# Designing a minibinder for a bacterial DUF4440 domain-containing protein

Target: MTKMPWRHSIPNTRRRSKTTISPSWIVSWPILADDFALVTGLGKTYTKTDLLNEARSKRTVYEHQEDSAQKVRVWGDTAVVTALLWAKGTEEGKPFDYKLWFSDTYVRTPAGWRYVFGQASTRLPKAP

Starting binder: DDKRVIRFMSLFWQLFLSSSDEEKEDIGEVWAELYDDPELMRQVKSMDDLRRAVREYIRKRRRRR

The two are predicted to dock like this:
């Protein structure tokens, strides 16, 4: 739906087009705030739409994605998660294997907690 | 328990990102069921716990279809 206009979507009998009641996780994904922003270690800003479109691109295959040293701090209606991410996989057949620190900010709304902001570090240098 | 909810949301987001494109559709569909399950939140303390719970939910949804 997002890389190029999905004009080439393919309704045929082998597809579940008749069962289109399965909502796109973009439409039904309440974890991210509508005004969500993620700032990468290189200073690029991703909106909610940008991030969800990247997730649907089918360009990245993860072999491993884990957090370590996770900490959650809460101050009233605001919370921050920090952790060390390890991500490994391939993107368009090209391997990646990196770590970075991130912080994610959550805010409590009348509808529940929402992930409103993320900040990632640059990728850590390779261990000696 | 606010810390437990936040931990669950953070883990779920990471799982979603690390899942295959096909699995992402299934995971997105079950989010609401998992998020509103207090017993699941109580039991999920690691990514491995979450992966197991999500796979079971997806398996159950596929059988119901």
């Amino acid at each position: 739906m997002t890389k190029m206009p999905w004009r080439h979507s393919i309704p045929n009998t082998r597809r579940r087009s008749k069962t289109t009641i399965s909502p796109s996780w973009i439409v039904s994904w309440p974890i991210l705030a509508d005004d969500f922003a993620l700032v990468t270690g290189l200073g690029k800003t991703y909106t909610k739409t940008d991030l969800l479109n990247e997730a649907r691109s089918k360009r990245t295959v993860y072999e491993h994605q884990e957090d370590s040293a996770q900490k959650v701090r809460v101050w009233g209606d605001t919370a921050v998660v920090t952790a060390l991410l390890w991500a490994k996989g391939t993107e368009e057949g090209k391997p990646f294997d990196y770590k970075l620190w991130f912080s994610d900010t959550y805010v409590r709304t009348p509808a529940g907690w929402r992930y409103v902001f993320g900040q990632a570090s640059t990728r850590l240098p390779k261990a000696p | 328990d606010d810390k437990r909810v936040i931990r669950f949301m953070s883990l779920f987001w990471q799982l979603f990102l690390s899942s295959s494109d096909e699995e992402k559709e299934d995971i997105g569909e079950v989010w609401a069921e998992l998020y509103d399950d207090p017993e699941l939140m109580r039991q999920v303390k690691s990514m491995d716990d979450l992966r197991r719970a999500v796979r079971e939910y997806i398996r159950k949804r596929r059988r119901r279809r």

All structures and binding effects here are computed, not measured, and may be mistaken.

## The binder's first two helices

Does F12M/I27M damage the interface? No, predicted binding holds. Binder F12 in helix 1 rests against target W29, a contact methionine gives up, while position 27 in helix 2 has no steady partner either way. That aromatic pairing seems dispensable here. Changes carry forward only when they improve the prediction, so the starting binder remains the current lead.

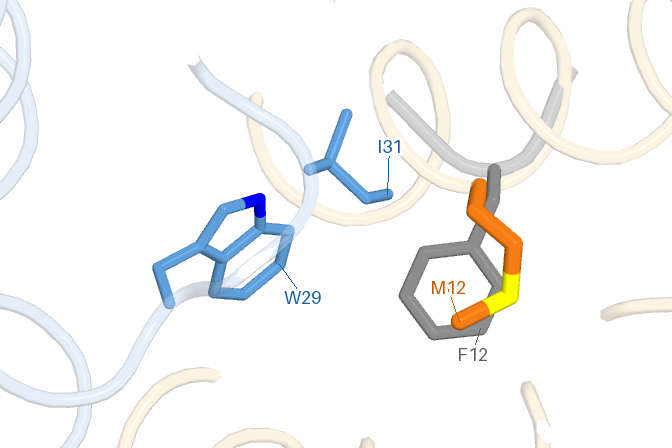
F12M near target W29 and I31, with the old side chain gray, the new one orange and target residues blue. The close-ups each come from a single predicted structure, whose polar contacts are dashed; the text goes by what most predictions agree on, which may be fewer bonds.

What is the likely effect of Q14D/E25S/Y35M? A predicted loss in binding. Binder Q14 hydrogen-bonds to target Q65 and lies against D67. Aspartate loses that bond and sets a negative charge beside D67, a plausible source of repulsion. Binder S25 gains a hydrogen bond to target S24, evidently too little to compensate, and position 35 has no steady contact before or after.

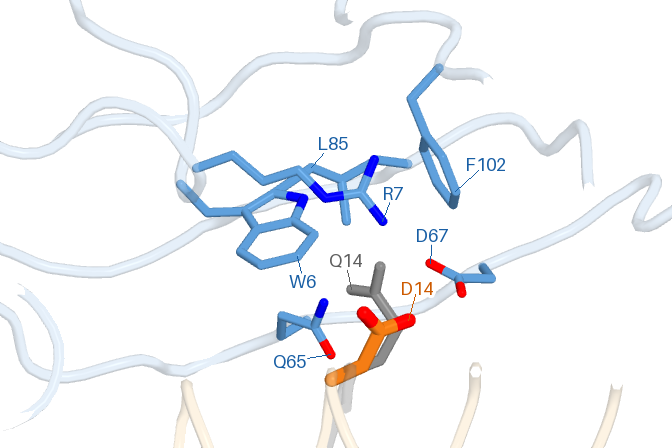
Q14D among target Q65, D67, L85 and F102.

Does F12M/K24M bind better or worse than the current lead? Neither; the prediction is about the same. Binder position 12 again lets go of target W29, position 24 in helix 2 leaves target A55, and the binder shifts. Neither contact appears essential.

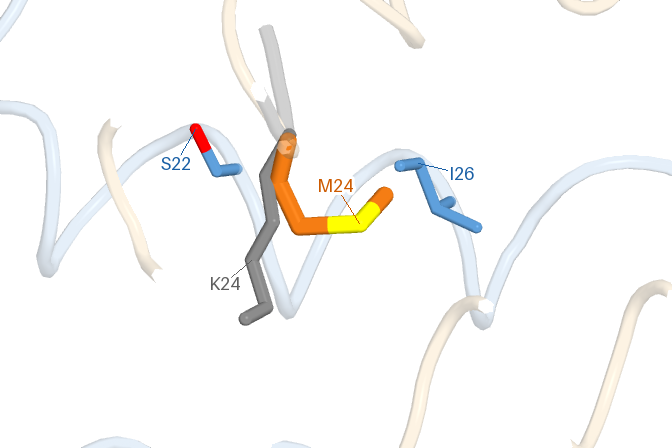
K24M near target S22 and I26, with the old binder laid onto the new pose.

## Helix 4 and the face of helix 1

True or false: A32K/M47I binds less tightly than the current lead. False; it is predicted to bind more tightly and becomes the current lead. In binder helix 4, M47 only grazes target Q65, whereas branched isoleucine sits firmly against it. Position 32 makes no steady contact as either residue.

The binder also repositions: its S10 gains a backbone hydrogen bond with target Y106, and its I27 and W31 reach target W25. Binder D21 leaves target K58, and binder W31 leaves target I31. The new seating may explain the gain, though neither change can be credited alone.

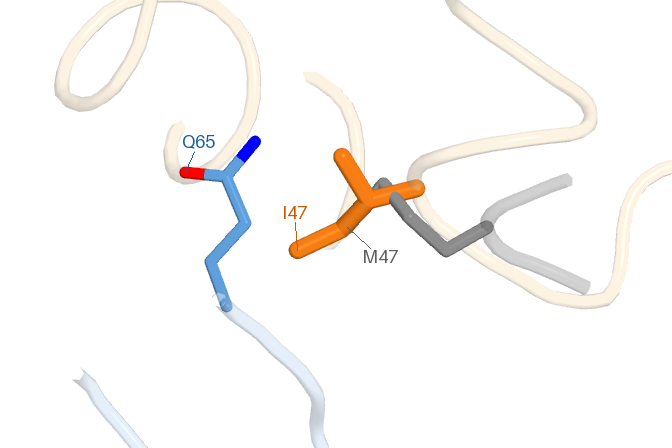
M47I beside target Q65.

What happens to binding with I6L/M9K/F16K? It is predicted to get much weaker, with no reliable bound arrangement. Binder I6 had nestled among target V72, A79, Y106 and W113, binder M9 against target I31, Y106 and W113, and binder F16 against target W25, I26, W29 and A55. Lysines probably suit these nonpolar surfaces poorly, since burying a charge is costly.

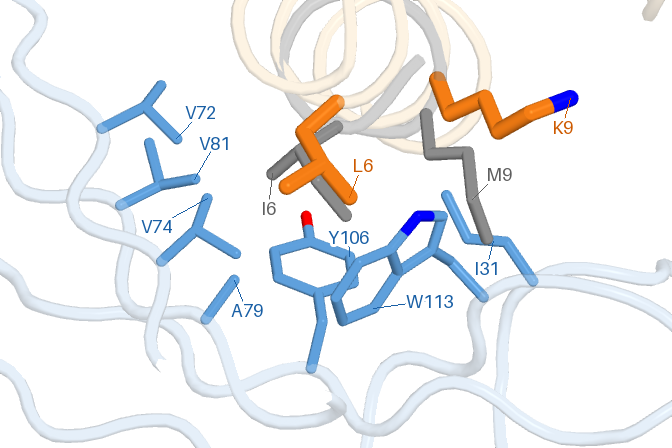
I6L and M9K among target I31, V72, A79, Y106 and W113.

Is binding diminished in L17F/S18P/I27L? Yes, greatly in the prediction, which cannot place the binder with confidence. In the current lead, binder L17 touches target P11, binder S18 meets target Y62 and hydrogen-bonds to Q65, and binder I27 touches target W25. Proline lacks a backbone NH and could distort the end of helix 1, although the bulkier phenylalanine is also a suspect.

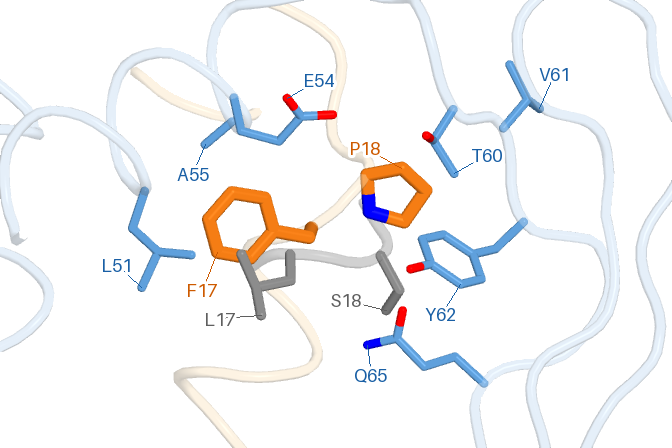
L17F and S18P near target L51, A55, Y62 and Q65.

Does F12L/S18E/E25I harm the interface? Yes, predicted binding suffers badly. Binder L12 only brushes target W29, and E18 loses serine's contact with target Y62 and its hydrogen bond to Q65. Binder I25 reaches target W25, but the shifted binder loses S10's hold on target V81 and Y106 and F16's on target I26. Since losing the F12 contact was tolerated earlier, a long, charged side chain at 18 is the likelier problem.

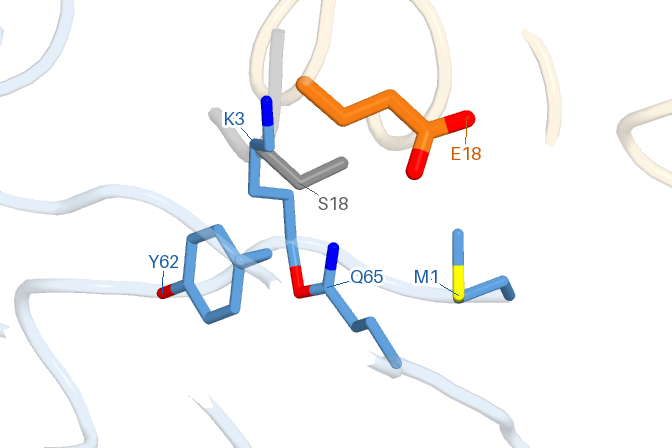
S18E near target Y62 and Q65.

What should we expect from K3H/Q14N/I27T? A large predicted loss, with no dependable model of the complex. In the current lead, binder K3 lies against target V72, binder Q14 hydrogen-bonds to target D67, and binder I27 meets target W25. Each replacement may lack the reach or nonpolar surface its site needs, but their effects cannot be separated.

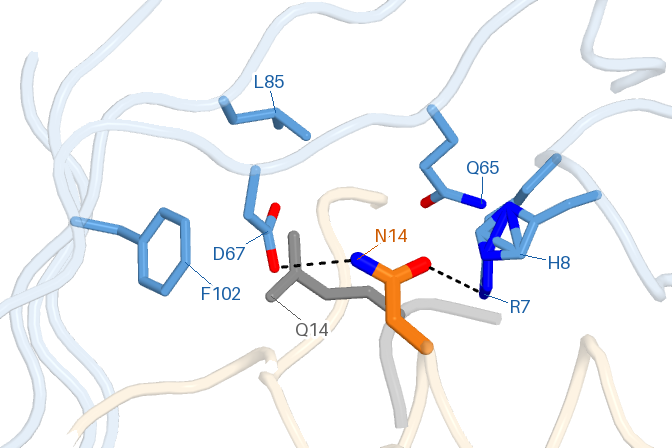
Q14N near target Q65, D67, L85 and F102.

Is D2Q/S10A/W31T a better or worse binder than the current lead? Far worse, by prediction. Binder D2 forms a salt bridge with target R108; neutral glutamine substitutes hydrogen bonds to R108 and W113. Binder A10 loses the contact with target V81 and the backbone bond to Y106. Binder W31 had covered target W25, W29 and P30, whereas little threonine just skims W29. The binder shifts and its I27 leaves target W25, so the damage is probably spread over several sites.

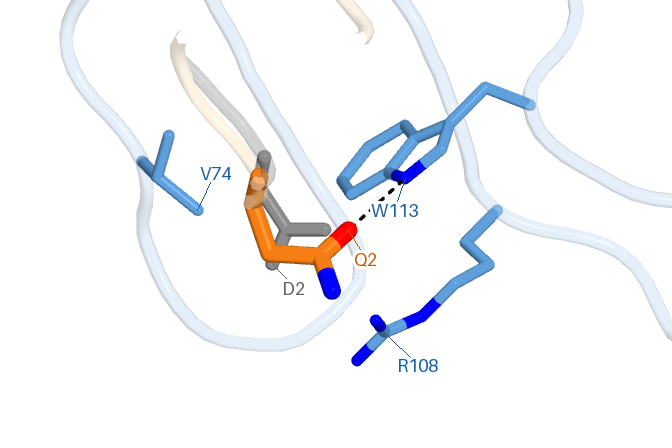
D2Q near target V74, R108 and W113.

## Helix 1 and the turn into helix 2

True or false: S18A/D21E weakens binding. False; predicted binding is roughly equal. Alanine at binder position 18 still fits against target Y62 and Q65, without serine's hydrogen bond. Binder E21 reaches target K58 to form a salt bridge, and binder L17 and K24 pick up contacts with target A55. These may offset the lost bond, or small size may matter more at 18 than the hydroxyl does.

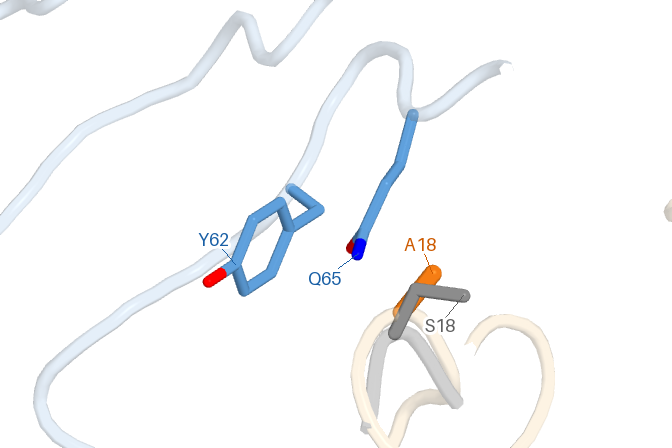
S18A beside target Y62 and Q65.

What happens if we go with W13F/S18G/S19D? Predicted binding gets weaker. Phenylalanine keeps binder W13's partners, target W29, I31, L32, L51 and Y115, though with a smaller ring. Binder G18 scarcely meets target Y62 and Q65, and D19 in the loop only grazes Y62. The binder shifts, loosening its S10 and F16 contacts. Thinner packing and glycine's flexibility could both contribute.

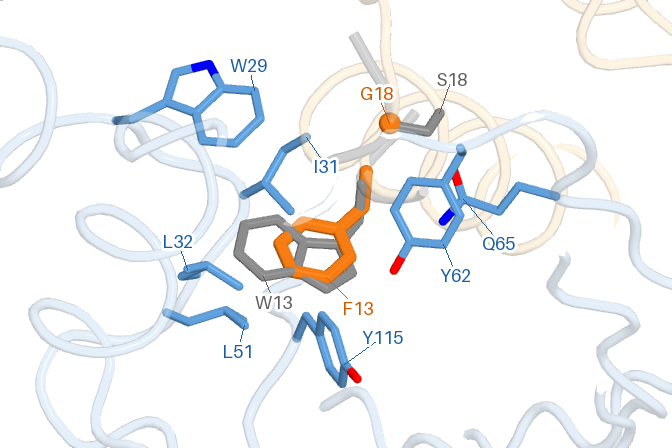
W13F and S18G with target W29, I31, L32, L51, Y62, Q65 and Y115.

Is binding reduced in K3L/R7M/S20N? Yes, the predicted reduction is large. Binder L3 still touches target V72, M7 sits closer against target Q70 and V72 than arginine did, and loop position 20 remains without a steady partner. The contacts do not explain the loss. Removing two positive charges might matter, but that is a guess.

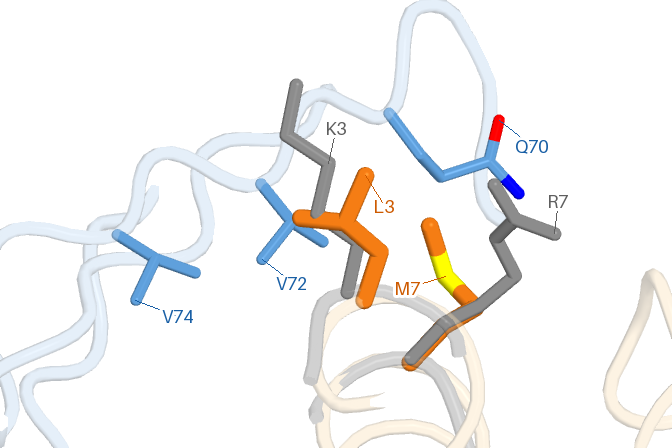
R7M and K3L near target Q70, V72 and V74.

Does S10A/L17I/E25R hurt the interface? Yes, binding likely suffers. Binder A10 retains target V81 but loses the backbone hydrogen bond to Y106. Alanine has the same backbone as serine, so this presumably reflects the accompanying shift of the binder. Binder position 17 trades target P11 for Q65, while position 25 has no steady contact either way.

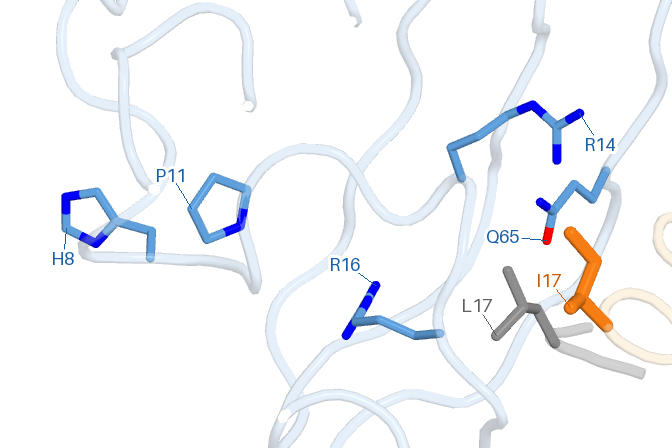
L17I near target H8, P11 and Q65.

What is the likely effect of L11R/S20R/R51K? A predicted drop in binding. Binder position 11 is marginal, brushing target D67 and Q70 as leucine and only Q70 as arginine. Positions 20 and 51 have no steady partners. Yet the binder moves: its F16 leaves target I26, and its I27 and W31 leave target W25. Peripheral changes can apparently unseat contacts elsewhere.

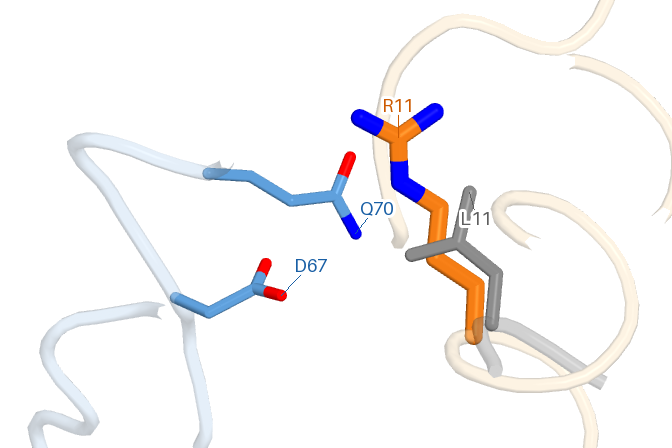
L11R near target D67 and Q70.

## Packing along helix 1

Does M9L/D21E bind better or worse than the current lead? Worse; predicted binding drops. Leucine at binder position 9 keeps target I31 and Y106 but misses W113, which the longer methionine reaches. Binder E21 touches target K58, this time without a salt bridge. As D21E appeared earlier in a neutral variant, the lost reach at 9 is the more plausible cause.

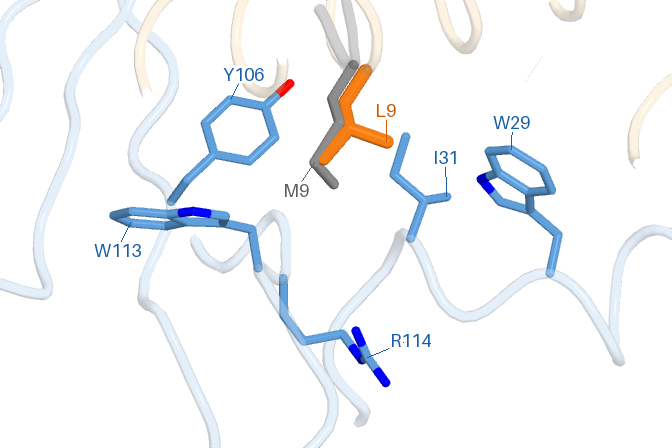
M9L among target I31, Y106 and W113.

True or false: Q14M/D21H binds less tightly. False; the prediction is about level. Binder M14 exchanges glutamine's hydrogen bond to target D67 for packing against target Q65, D67 and L85. Position 21 has no steady contact before or after. Because the variants carrying the shorter aspartate and asparagine did poorly, length may count for more than polarity at 14.

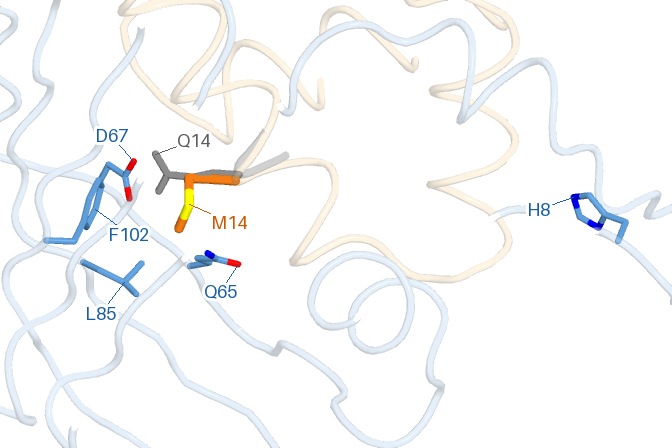
Q14M among target Q65, D67, L85 and F102.

What happens with I6V/S18A/G28K? Very little; predicted binding is roughly unchanged. Valine at binder position 6 preserves the contacts with target V72, A79, Y106 and W113, suggesting that a slightly smaller branched residue suffices. Binder A18 again fits against target Y62 and Q65. Binder K28 settles against target W25 as binder I27 leaves it, perhaps an even exchange.

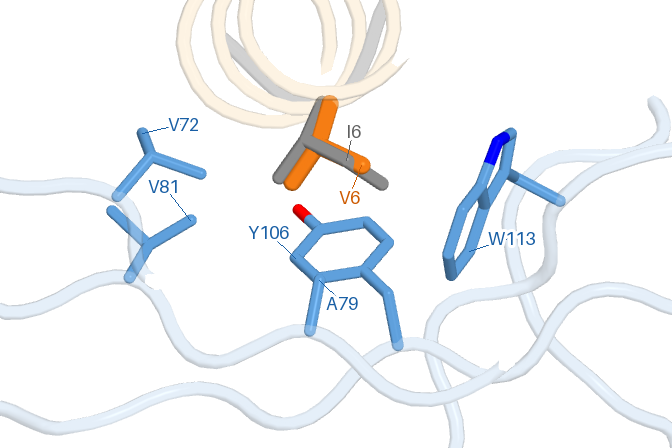
I6V among target V72, A79, Y106 and W113.

Is binding diminished in V5T/L17M/S20T? No, it is predicted to be enhanced, and this variant becomes the current lead. Binder M17 contacts target W6 and A55 in place of leucine's P11, and binder W13 gains target L52. Binder T5 has less contact with target W113 than valine had, and position 20 still has no steady partner. Flexible, unbranched methionine at 17 is the most plausible contributor, though it is never tested alone.

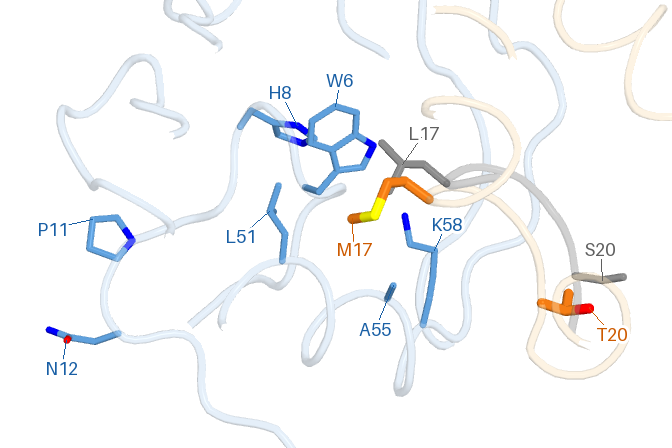
L17M and S20T near target W6, P11, L51 and A55.

## What this target wants

The best design carries V5T/L17M/S20T/A32K/M47I. It is predicted to bind far better than the starting binder, with a confidently modelled interface.

Final binder: DDKRTIRFMSLFWQLFMSSTDEEKEDIGEVWKELYDDPELMRQVKSIDDLRRAVREYIRKRRRRR

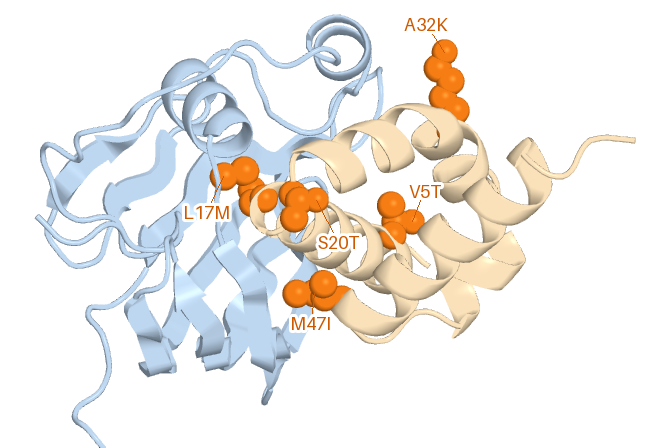
The final complex, with the target pale blue, the binder pale orange and side chains that differ from the start as orange spheres.

The predictions favor a largely nonpolar face on binder helix 1, although every inference comes from grouped changes. That face has isoleucine or valine at 6 and methionine at 9 against target Y106 and W113, tryptophan at 13 among target W29, I31, L32, L51 and Y115, phenylalanine at 16 by target W25 and I26, and methionine at 17 reaching target W6 and A55. Binder W31 extends the surface over target W25, W29 and P30, while binder I47 meets target Q65.

Around this core, they favor keeping binder D2 paired with target R108, along with binder K3, R7 and S10. Position 14 suits a long, neutral glutamine or methionine, and position 18 a small serine or alanine. Positions 12 and 21 are more forgiving.

They argue against lysine at binder positions 9 and 16, a shorter side chain at 9, 13, 14 or 31, a negative charge beside target D67, and proline, glycine or glutamate at 18. A new contact is not enough by itself, especially if it pulls the binder away from the ones it already makes.